An arginine stands out from a helix on the target, the molybdopterin synthase catalytic subunit from Hippea, with acidic and hydrophobic side chains around it. The binder facing this patch is an antibody Fv, with residues numbered sequentially along each chain. All structures here are computed, as is every verdict on whether a change strengthens, weakens or preserves binding; nothing is measured.

The target sequence: MFDLNNELKKIKEESNKGNLGMILVHNGVVRATSKNGKPIKQMIVSYDEKKLDELIERINALDYIEKSIIWINKGKLNIGDDIMYVIMAGNRRKDLLPLFEQTIETIKNEIVKEAEE

The starting design: VH: EVQLQESGPSLVKPSQTLSLTCSVTGDSRSIRYWSWIRKFPGNKLEYMGYISYSGSTNYHPSLKSRISITRDTSKNQHYLQLSSVTTEDTATYYCANLDNAYWGEGTLVTVSA VL: DIVLTQSPATLSVTPGDSVSLSCRASQSVGLFLHWYQQKSHESPRLLIKYAKVLESGIPSRFSGSGSGTDFTLSINSVETEDFGMYFCQQLTLYSATFGGGTKLEIK

Modelled complex:
């Protein structure tokens, strides 16, 4: 089980406080309906572990990133269950927001597979 | 500050293998991806490929049969090999980390008989 | 493969003019489009990341706009130091592509 509060505390405690200006959090959650309005009963989630590890490594190597964490809830998920957390900590909003958007798009399009039922 | 420097021969004969070294200095501990890019005499840039810290590579499809990118992490060096060169491979070769936009100074390689 | 088409190929201007350079992608790249400047005998220099974000140290006369397939680099009041090549670049975590470039030259 992913513990968001604990991870946020660790980032703040372990960082150089002069260089940590913001933390962005994306929490994907299983919706009750698809984008077509069709009810969803379950979602099956899988992901490419090697691609995810490479993505995390590249993001953490950026000079404006303090720390990034990506967790994906693999398996059968019910409505309201967490699909993923993407945490990105760094200094400035202008650098982080575009990367954050790109990262989420990369995860959804190239790493994660979701099957709604 | 991270610094990248290309080195190798400036002249290579057709059909030979072009071999270049990228030396990385400075605070490079977080940099895990290294790319090679070349600029042709007509000012066209071509991305050639990358190598990750784990040794995973990705090459441009047009070069896939002739290119090899390797590394020696203990020396902070990365290597480009391009086999069976022709005069069309004459270019300035750059090593780079494209994620952080760090570029070497570039080295001109001329392929000539 | 994604193809980036830059236009015009050459743009001749007088210092003080304002100009726009175009980059068109063969398929949508969202905001994952970057702009570089390269002067003679220099390495490429990043100007704009993610279509619109000015890189630190780059003069505010440079700006970027667009998303998806159509992107523009604008230079407000060109200075003599701005002449050179301009490239758009699509960068994913697994590949990169450069446009053919626009040469900005003095009239």
């Amino acid at each position: 089980m992913f513990d968001l509060n604990n991870e946020l505390k660790k980032i703040k405690e372990e960082s150089n406080k002069g260089n940590l200006g913001m933390i962005l959090v994306h929490n994907g959650v299983v919706r009750a309906t698809s984008k077509n309005g069709k009810p969803i009963k379950q979602m099956i989630v899988s992901y490419d572990e090697k691609k995810l590890d490479e993505l995390i490594e590249r993001i953490n190597a950026l000079d404006y990133i303090e720390k990034s964490i990506i967790w994906i809830n693999k398996g059968k998920l019910n409505i309201g269950d967490d699909i993923m957390y993407v945490i990105m900590a760094g200094n400035r909003r202008k650098d982080l927001l575009p990367l954050f958007e790109q990262t989420i798009e990369t995860i959804k399009n190239e790493i994660v597979k979701e099957a709604e039922e | 500050e991270v610094q990248l420097q290309e080195s190798g021969p400036s002249l290579v004969k057709p059909s030979q293998t072009l071999s270049l070294t990228c030396s990385v200095t400075g605070d490079s501990r977080s940099i895990r991806y290294w790319s090679w890019i070349r600029k042709f005499p007509g000012n066209k840039l071509e991305y050639m490929g990358y190598i990750s810290y784990s040794g995973s590579t990705n090459y441009h499809p047009s070069l896939k049969s002739r290119i090899s990118i390797t590394r020696d992490t203990s020396k902070n060096q990365h290597y480009l090999q391009l086999s069976s060169v022709t005069t069309e491979d004459t270019a300035t070769y750059y090593c780079a980390n494209l994620d952080n936009a760090y570029w070497g100074e570039g080295t001109l390689v001329t392929v000539s008989a | 493969d994604i193809v980036l088409t830059q236009s015009p190929a050459t743009l001749s201007v007088t210092p003080g003019d304002s100009v726009s350079l175009s980059c068109r992608a063969s398929q949508s790249v969202g905001l994952f489009l970057h702009w570089y400047q390269q002067k003679s005998h220099e390495s490429p220099r990043l100007l704009i990341k993610y279509a619109k974000v000015l890189e630190s140290g780059i003069p505010s006369r440079f700006s970027g706009s667009g998303s998806g397939t159509d992107f523009t680099l604008s230079i407000n009041s060109v200075e003599t130091e701005d002449f050179g090549m301009y490239f758009c670049q699509q960068l994913t975590l697994y590949s990169a592509t450069f446009g053919g470039g626009t040469k900005l030259e003095i009239k």

At the start, heavy-chain D99 forms a salt bridge with the target's R58, while heavy-chain Y33 and light-chain L93 lie against the same arginine. The heavy chain also reaches the target's E54, E57 and the loop around D63, and the light chain covers a helical stretch from K94 to E110. Each variant is built on and compared with the incumbent, the best design up to that point.

What happens to binding in the heavy-chain N100L variant? It likely goes down. In CDR-H3, N100 hydrogen-bonds to the backbone of the target's D63. Leucine is similar in size but has no polar group to offer an exposed loop backbone, which may explain the setback. The variant cannot be placed reliably on the target, so its contacts are unknown, and the starting design remains the incumbent.

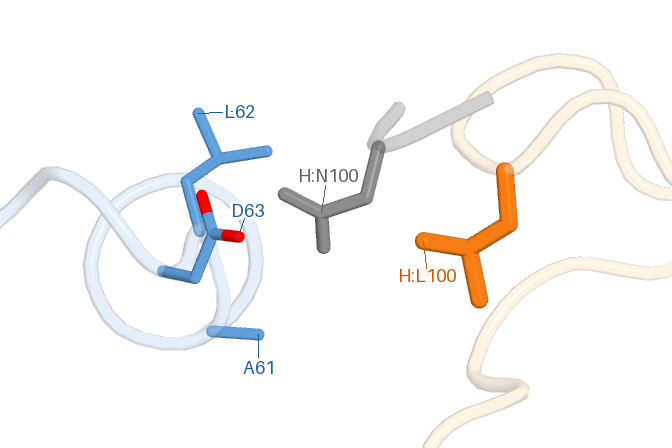
Heavy-chain N100L beside the target's A61, L62 and D63, with the old side chain in gray, the new one in orange and target residues in blue. The close-ups each come from a single predicted structure, whose polar contacts are dashed; a bond that most other predictions lack is treated as absent in the text.

If we swap in heavy-chain S30G, does the binder hold onto the target any differently? Yes, it is predicted to lose hold. This CDR-H1 serine only grazes the target's A61, and the glycine version has no dependable placement. So faint a contact hardly explains the result, though glycine may make the loop more flexible. The serine stays.

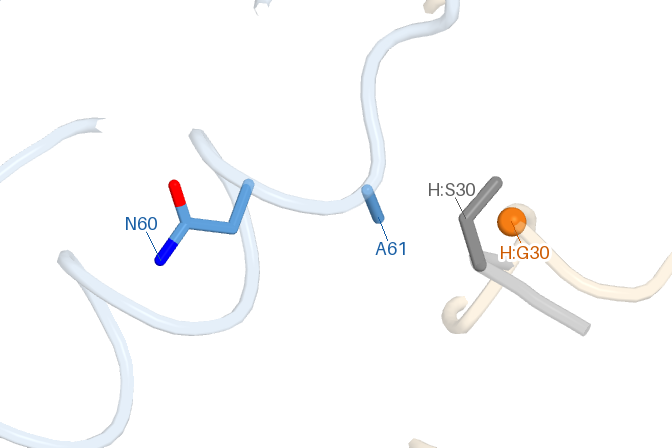
Heavy-chain S30G near the target's N60 and A61.

How is binding affected by heavy-chain S30T together with light-chain L33R/T92S? Negatively, by prediction. Heavy-chain S30 brushes the target's A61, light-chain T92 in CDR-L3 brushes R58 and Q102, and light-chain L33 in CDR-L1 makes no consistent contact. The modelled complex becomes uncertain. Position 33 usually points into the light chain's core, where a charge would be awkward, but the blame cannot be assigned to any one replacement. None is kept.

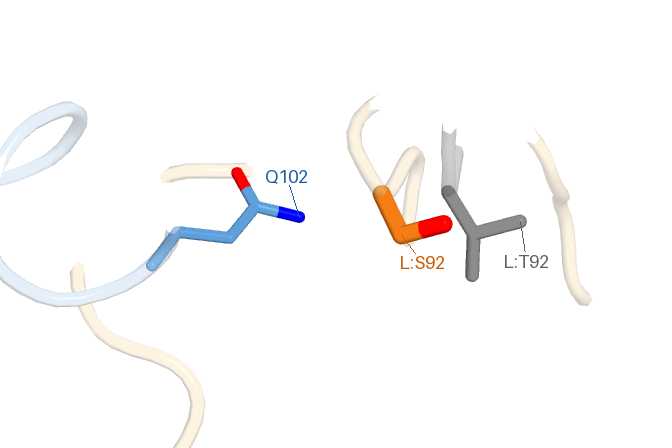
Light-chain T92S next to the target's Q102.

What happens to binding in the light-chain Y94W variant? It likely goes up. In CDR-L3, the tyrosine rests against the target's T106 and E110. Tryptophan keeps those contacts and extends to K51 on a neighboring helix. Its broader ring plausibly covers more surface, since lysine and glutamate both have hydrocarbon stems on which an aromatic face can lie. Elsewhere, heavy-chain N100 gains a hydrogen bond to the backbone of the target's A61. This variant becomes the incumbent.

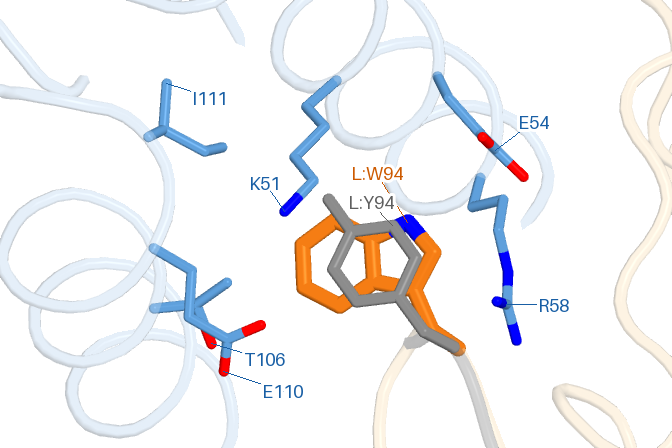
Light-chain Y94W among the target's K51, E54, R58, T106, E110 and I111.

With heavy-chain S52T/Y53N and light-chain W94S swapped in, does the binder hold on any differently? Yes, its computed grip weakens. In CDR-H2, S52 has only a marginal contact with the target's E54, and Y53 has no persistent one. Light-chain W94 spans the target's K51, T106 and E110, which a serine is too small to do. That is a plausible cost, but the variant's position is unresolved and the replacements arrive together. The incumbent stands.

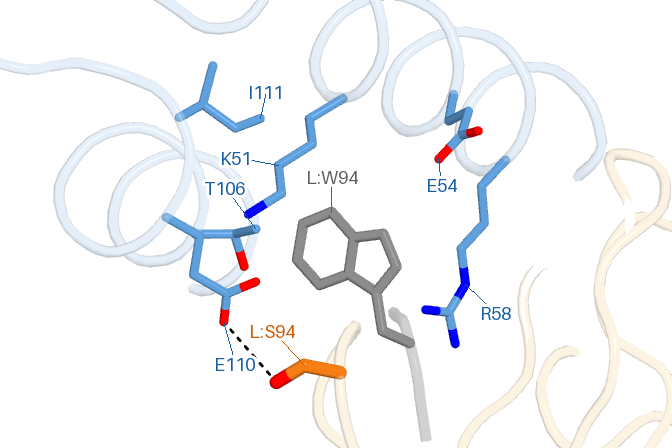
Light-chain W94S with the target's K51, E54, R58, T106, E110 and I111.

How is binding affected by heavy-chain Y53T? The predicted effect is strongly negative. The tyrosine has no lasting contact with the target, yet with threonine in its place no trustworthy complex emerges. The contacts do not account for this. The ring may support the shape of CDR-H2 or the loop beside it, and it is retained.

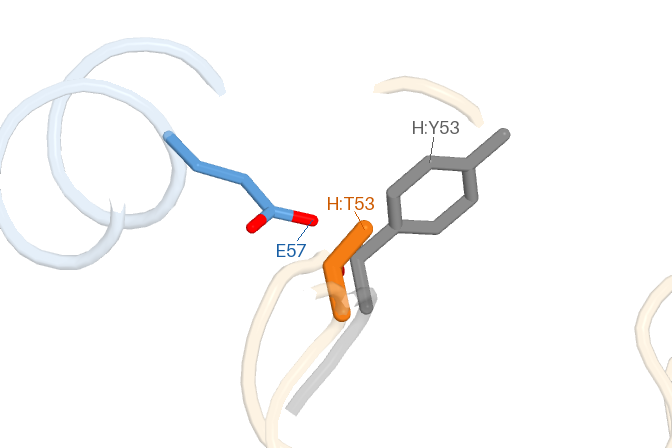
Heavy-chain Y53T near the target's E57, with the variant laid onto the earlier design's pose.

What happens to binding in the heavy-chain D99N variant? It likely drops sharply. This CDR-H3 aspartate pairs with the target's R58 and touches L62. Asparagine has almost the same shape but no charge, so it cannot form the salt bridge, and the model no longer settles on a placement. Such a large effect from such a small change suggests that the charge pair anchors the interface. D99 stays.

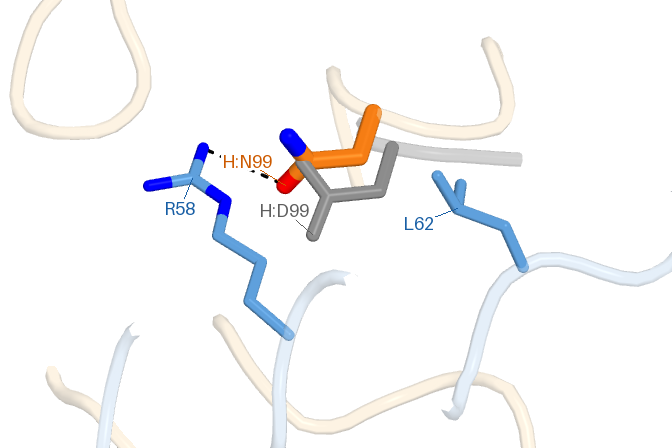
Heavy-chain D99N facing the target's R58 and L62.

If we swap in light-chain K49F, does the binder's hold change? Yes, it is expected to loosen. K49 is a framework residue, but it forms a salt bridge with the target's D95. Phenylalanine makes only glancing contact with that aspartate and offers nothing to balance its charge, which probably accounts for the decline. The incumbent keeps its lysine.

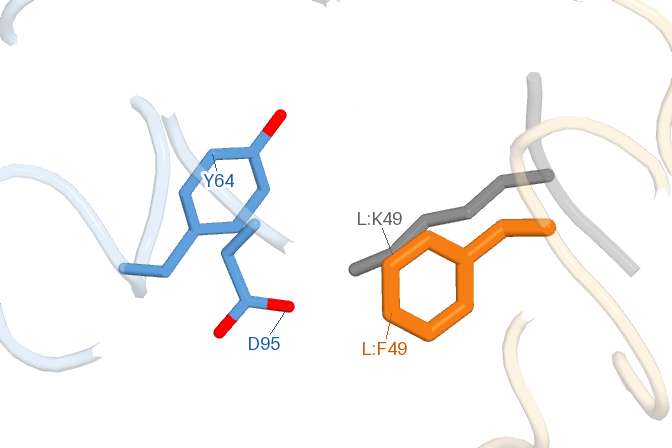
Light-chain K49F near the target's Y64 and D95.

How is binding affected by heavy-chain Y102M? Very negatively, according to the computation. At the end of CDR-H3, Y102 hydrogen-bonds to the target's D63. Methionine has neither a hydroxyl to donate that bond nor a rigid ring to position one, and the variant's docking is left in doubt. Either loss could matter, and the replacement is dropped.

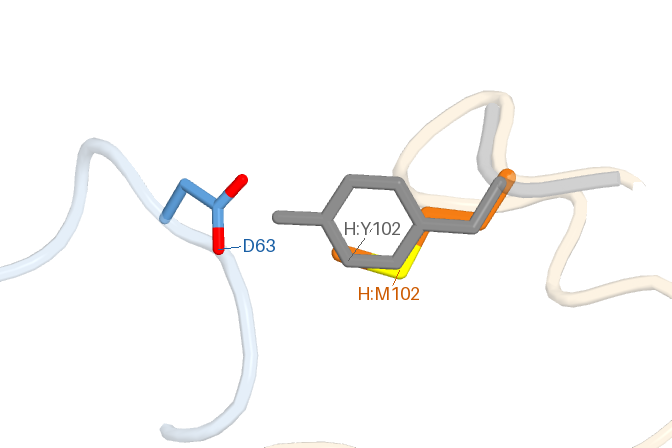
Heavy-chain Y102M by the target's D63, with the variant laid onto the earlier design's pose.

What happens to binding with heavy-chain Y53N alone? It likely falls a long way. As with threonine, a residue without steady contacts is replaced and the complex can no longer be modelled with confidence. Both replacements are smaller and non-aromatic, consistent with a structural role for the ring. The earlier combination containing Y53N loses less ground than this variant, a reminder that predicted effects need not add up. The incumbent is unchanged.

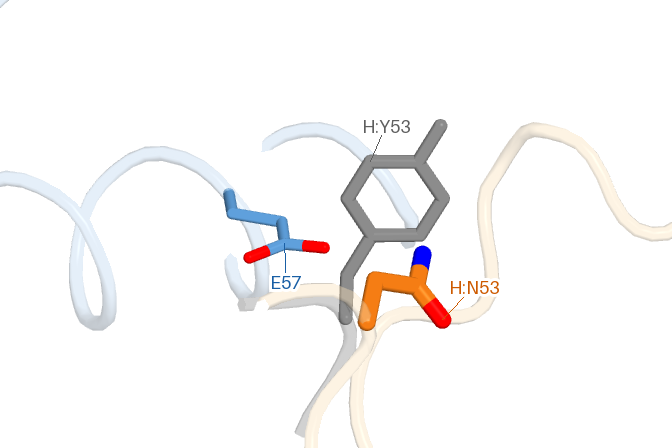
Heavy-chain Y53N near the target's E57, with the variant laid onto the earlier design's pose.

If we swap in light-chain L93F, does the binder hold on any differently? Yes, it is predicted to hold on better. This CDR-L3 leucine sits against the target's L55, R58 and T106, and its backbone hydrogen-bonds to R58. Phenylalanine preserves all of that and also reaches I59, L99 and Q102. The larger ring appears to fill a partly hydrophobic groove between helices more completely. Light-chain Y50 also gains a hydrogen bond to the target's Q102. The new incumbent carries both light-chain F93 and W94.

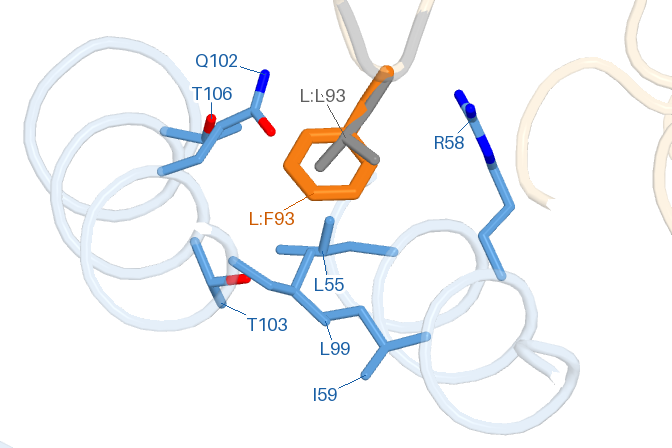
Light-chain L93F among the target's L55, R58, I59, L99, Q102, T103 and T106.

How is binding affected by heavy-chain S52D? Negatively, and by a wide computed margin. The serine just reaches the target's E54, whereas the aspartate makes no steady contact and the binder shifts, perhaps because the like charges repel. Light-chain L31, V53 and W94 pick up contacts with the target's Q102, P98 and E54, respectively. However, light-chain Y50 and the backbone of light-chain L91 lose their hydrogen bonds to Q102, and V53 leaves the target's K94. The variant is set aside.

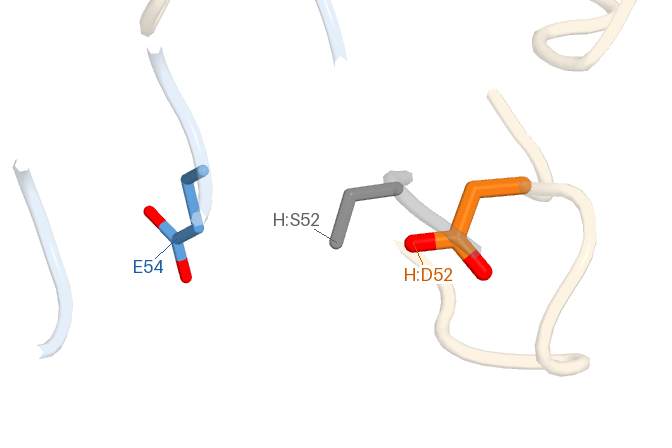
Heavy-chain S52D beside the target's E54.

What happens to binding in the variant combining heavy-chain Y33F with light-chain G30K/T92S? It likely rises. In CDR-H1, F33 keeps the tyrosine's contact with the target's R58 and adds E54. In CDR-L1, K30 forms a salt bridge with the target's E105, where glycine had no regular contact. Light-chain S92 skims the target's R58 and Q102 much as threonine does. Heavy-chain S54 and S56 gain hydrogen bonds to the target's E54 and K50, respectively, while light-chain F93 loses touch with L99. The new charge pair is an appealing explanation, but no variant isolates it. All three replacements pass into the incumbent.

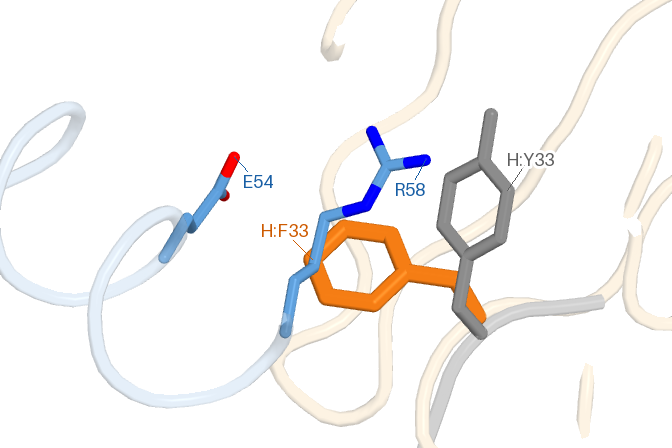
Heavy-chain Y33F against the target's E54 and R58.

Does swapping in heavy-chain I31S alter the binder's hold? Yes, the modelled hold is weaker. The CDR-H1 isoleucine has no stable contact, while serine touches the target's E57. Heavy-chain R29 now lies against the target's A61 and hydrogen-bonds to the backbone of N60 and L62, but heavy-chain R32 loses its contact and salt bridge with E57. The loop seems to rearrange, gaining less than it gives up. I31 stays.

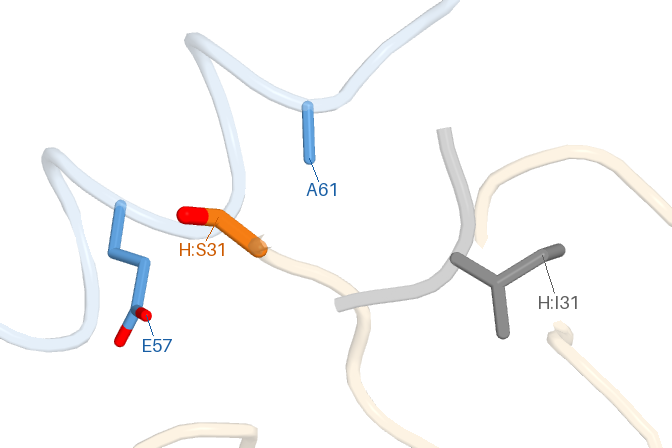
Heavy-chain I31S near the target's E57 and A61, with the old binder laid onto the new pose.

How is binding affected by heavy-chain D99E? Negatively, in the prediction. Glutamate preserves the salt bridge with the target's R58, but its extra length may nudge the surrounding interface. Heavy-chain Y50 gains contact with R58, and light-chain F93 with the target's L99 and T103. Meanwhile heavy-chain S54 and S56 lose their hydrogen bonds to the target's E54 and K50, respectively, and light-chain Y50 no longer rests on Q102. Taken with D99N, this suggests that both charge and reach matter. The aspartate is kept.

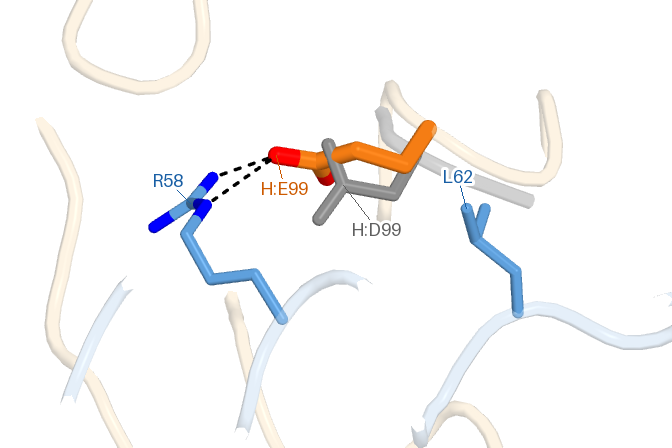
Heavy-chain D99E facing the target's R58 and L62.

What happens to binding with heavy-chain Y102K and light-chain F32R/V53Q? It likely declines. Heavy-chain K102 fails to replace the tyrosine's hydrogen bond to the target's D63, despite its complementary charge. Light-chain R32 in CDR-L1 keeps the contact with the target's Q102 and adds salt bridges to E101 and E105. Light-chain Q53 in CDR-L2 stays against the target's K94 and adds a hydrogen bond to its backbone. Other contacts form too, but heavy-chain S54, S56 and N100 lose hydrogen bonds to the target's E54, K50 and A61 backbone, respectively. Given the Y102M result, losing the tyrosine is a reasonable suspect, though the individual effects cannot be separated. The incumbent stands.

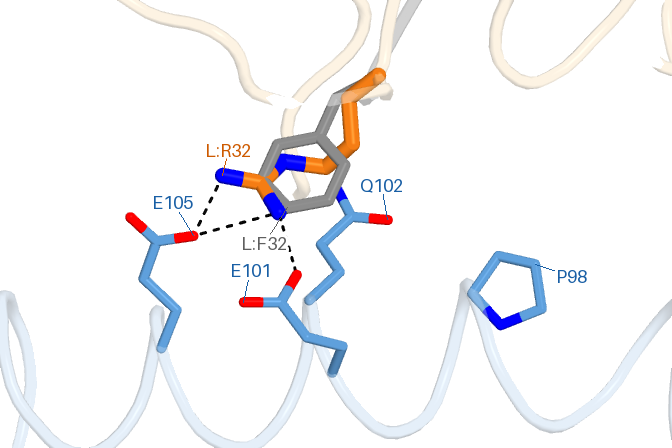
Light-chain F32R among the target's P98, E101, Q102 and E105.

The best design overall carries heavy-chain Y33F and light-chain G30K/T92S/L93F/Y94W. It is predicted to bind far better than the start, and its interface is modelled with confidence.

The final design: VH: EVQLQESGPSLVKPSQTLSLTCSVTGDSRSIRFWSWIRKFPGNKLEYMGYISYSGSTNYHPSLKSRISITRDTSKNQHYLQLSSVTTEDTATYYCANLDNAYWGEGTLVTVSA VL: DIVLTQSPATLSVTPGDSVSLSCRASQSVKLFLHWYQQKSHESPRLLIKYAKVLESGIPSRFSGSGSGTDFTLSINSVETEDFGMYFCQQLSFWSATFGGGTKLEIK

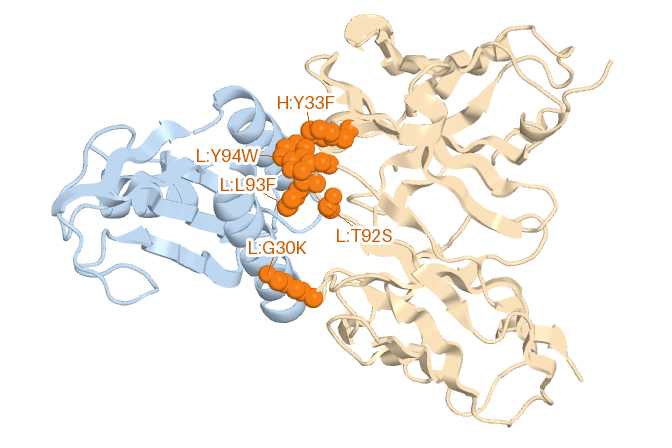
The whole final complex, with the target in pale blue, the binder in pale orange and the side chains that differ from the start as orange spheres.

For this target, the predictions favor a binder organized around its R58, with a short acidic side chain at heavy-chain 99 and aromatic rings alongside at heavy-chain 33 and light-chain 93. Large aromatics suit CDR-L3: phenylalanine at 93 for the groove lined by the target's L55, I59 and T106, and tryptophan at 94 across K51, T106 and E110. The target's D63 loop favors hydrogen-bonding partners, supplied by heavy-chain N100 and Y102. Its acidic residues are met by basic ones: E57 by heavy-chain R32, D95 by light-chain K49 and E105 by light-chain K30, the last supported only as part of a combination. Small hydroxyl side chains at heavy-chain 54 and 56 serve the target's E54 and K50.

The predictions argue against neutralizing or lengthening heavy-chain D99, putting an acid at heavy-chain 52 beside the target's E54, and trading polar partners for hydrophobic side chains. They also discourage shrinking heavy-chain S30, I31 or Y53, even though these have little direct contact with the target. Added contacts fare best when the existing salt bridges and hydrogen bonds survive.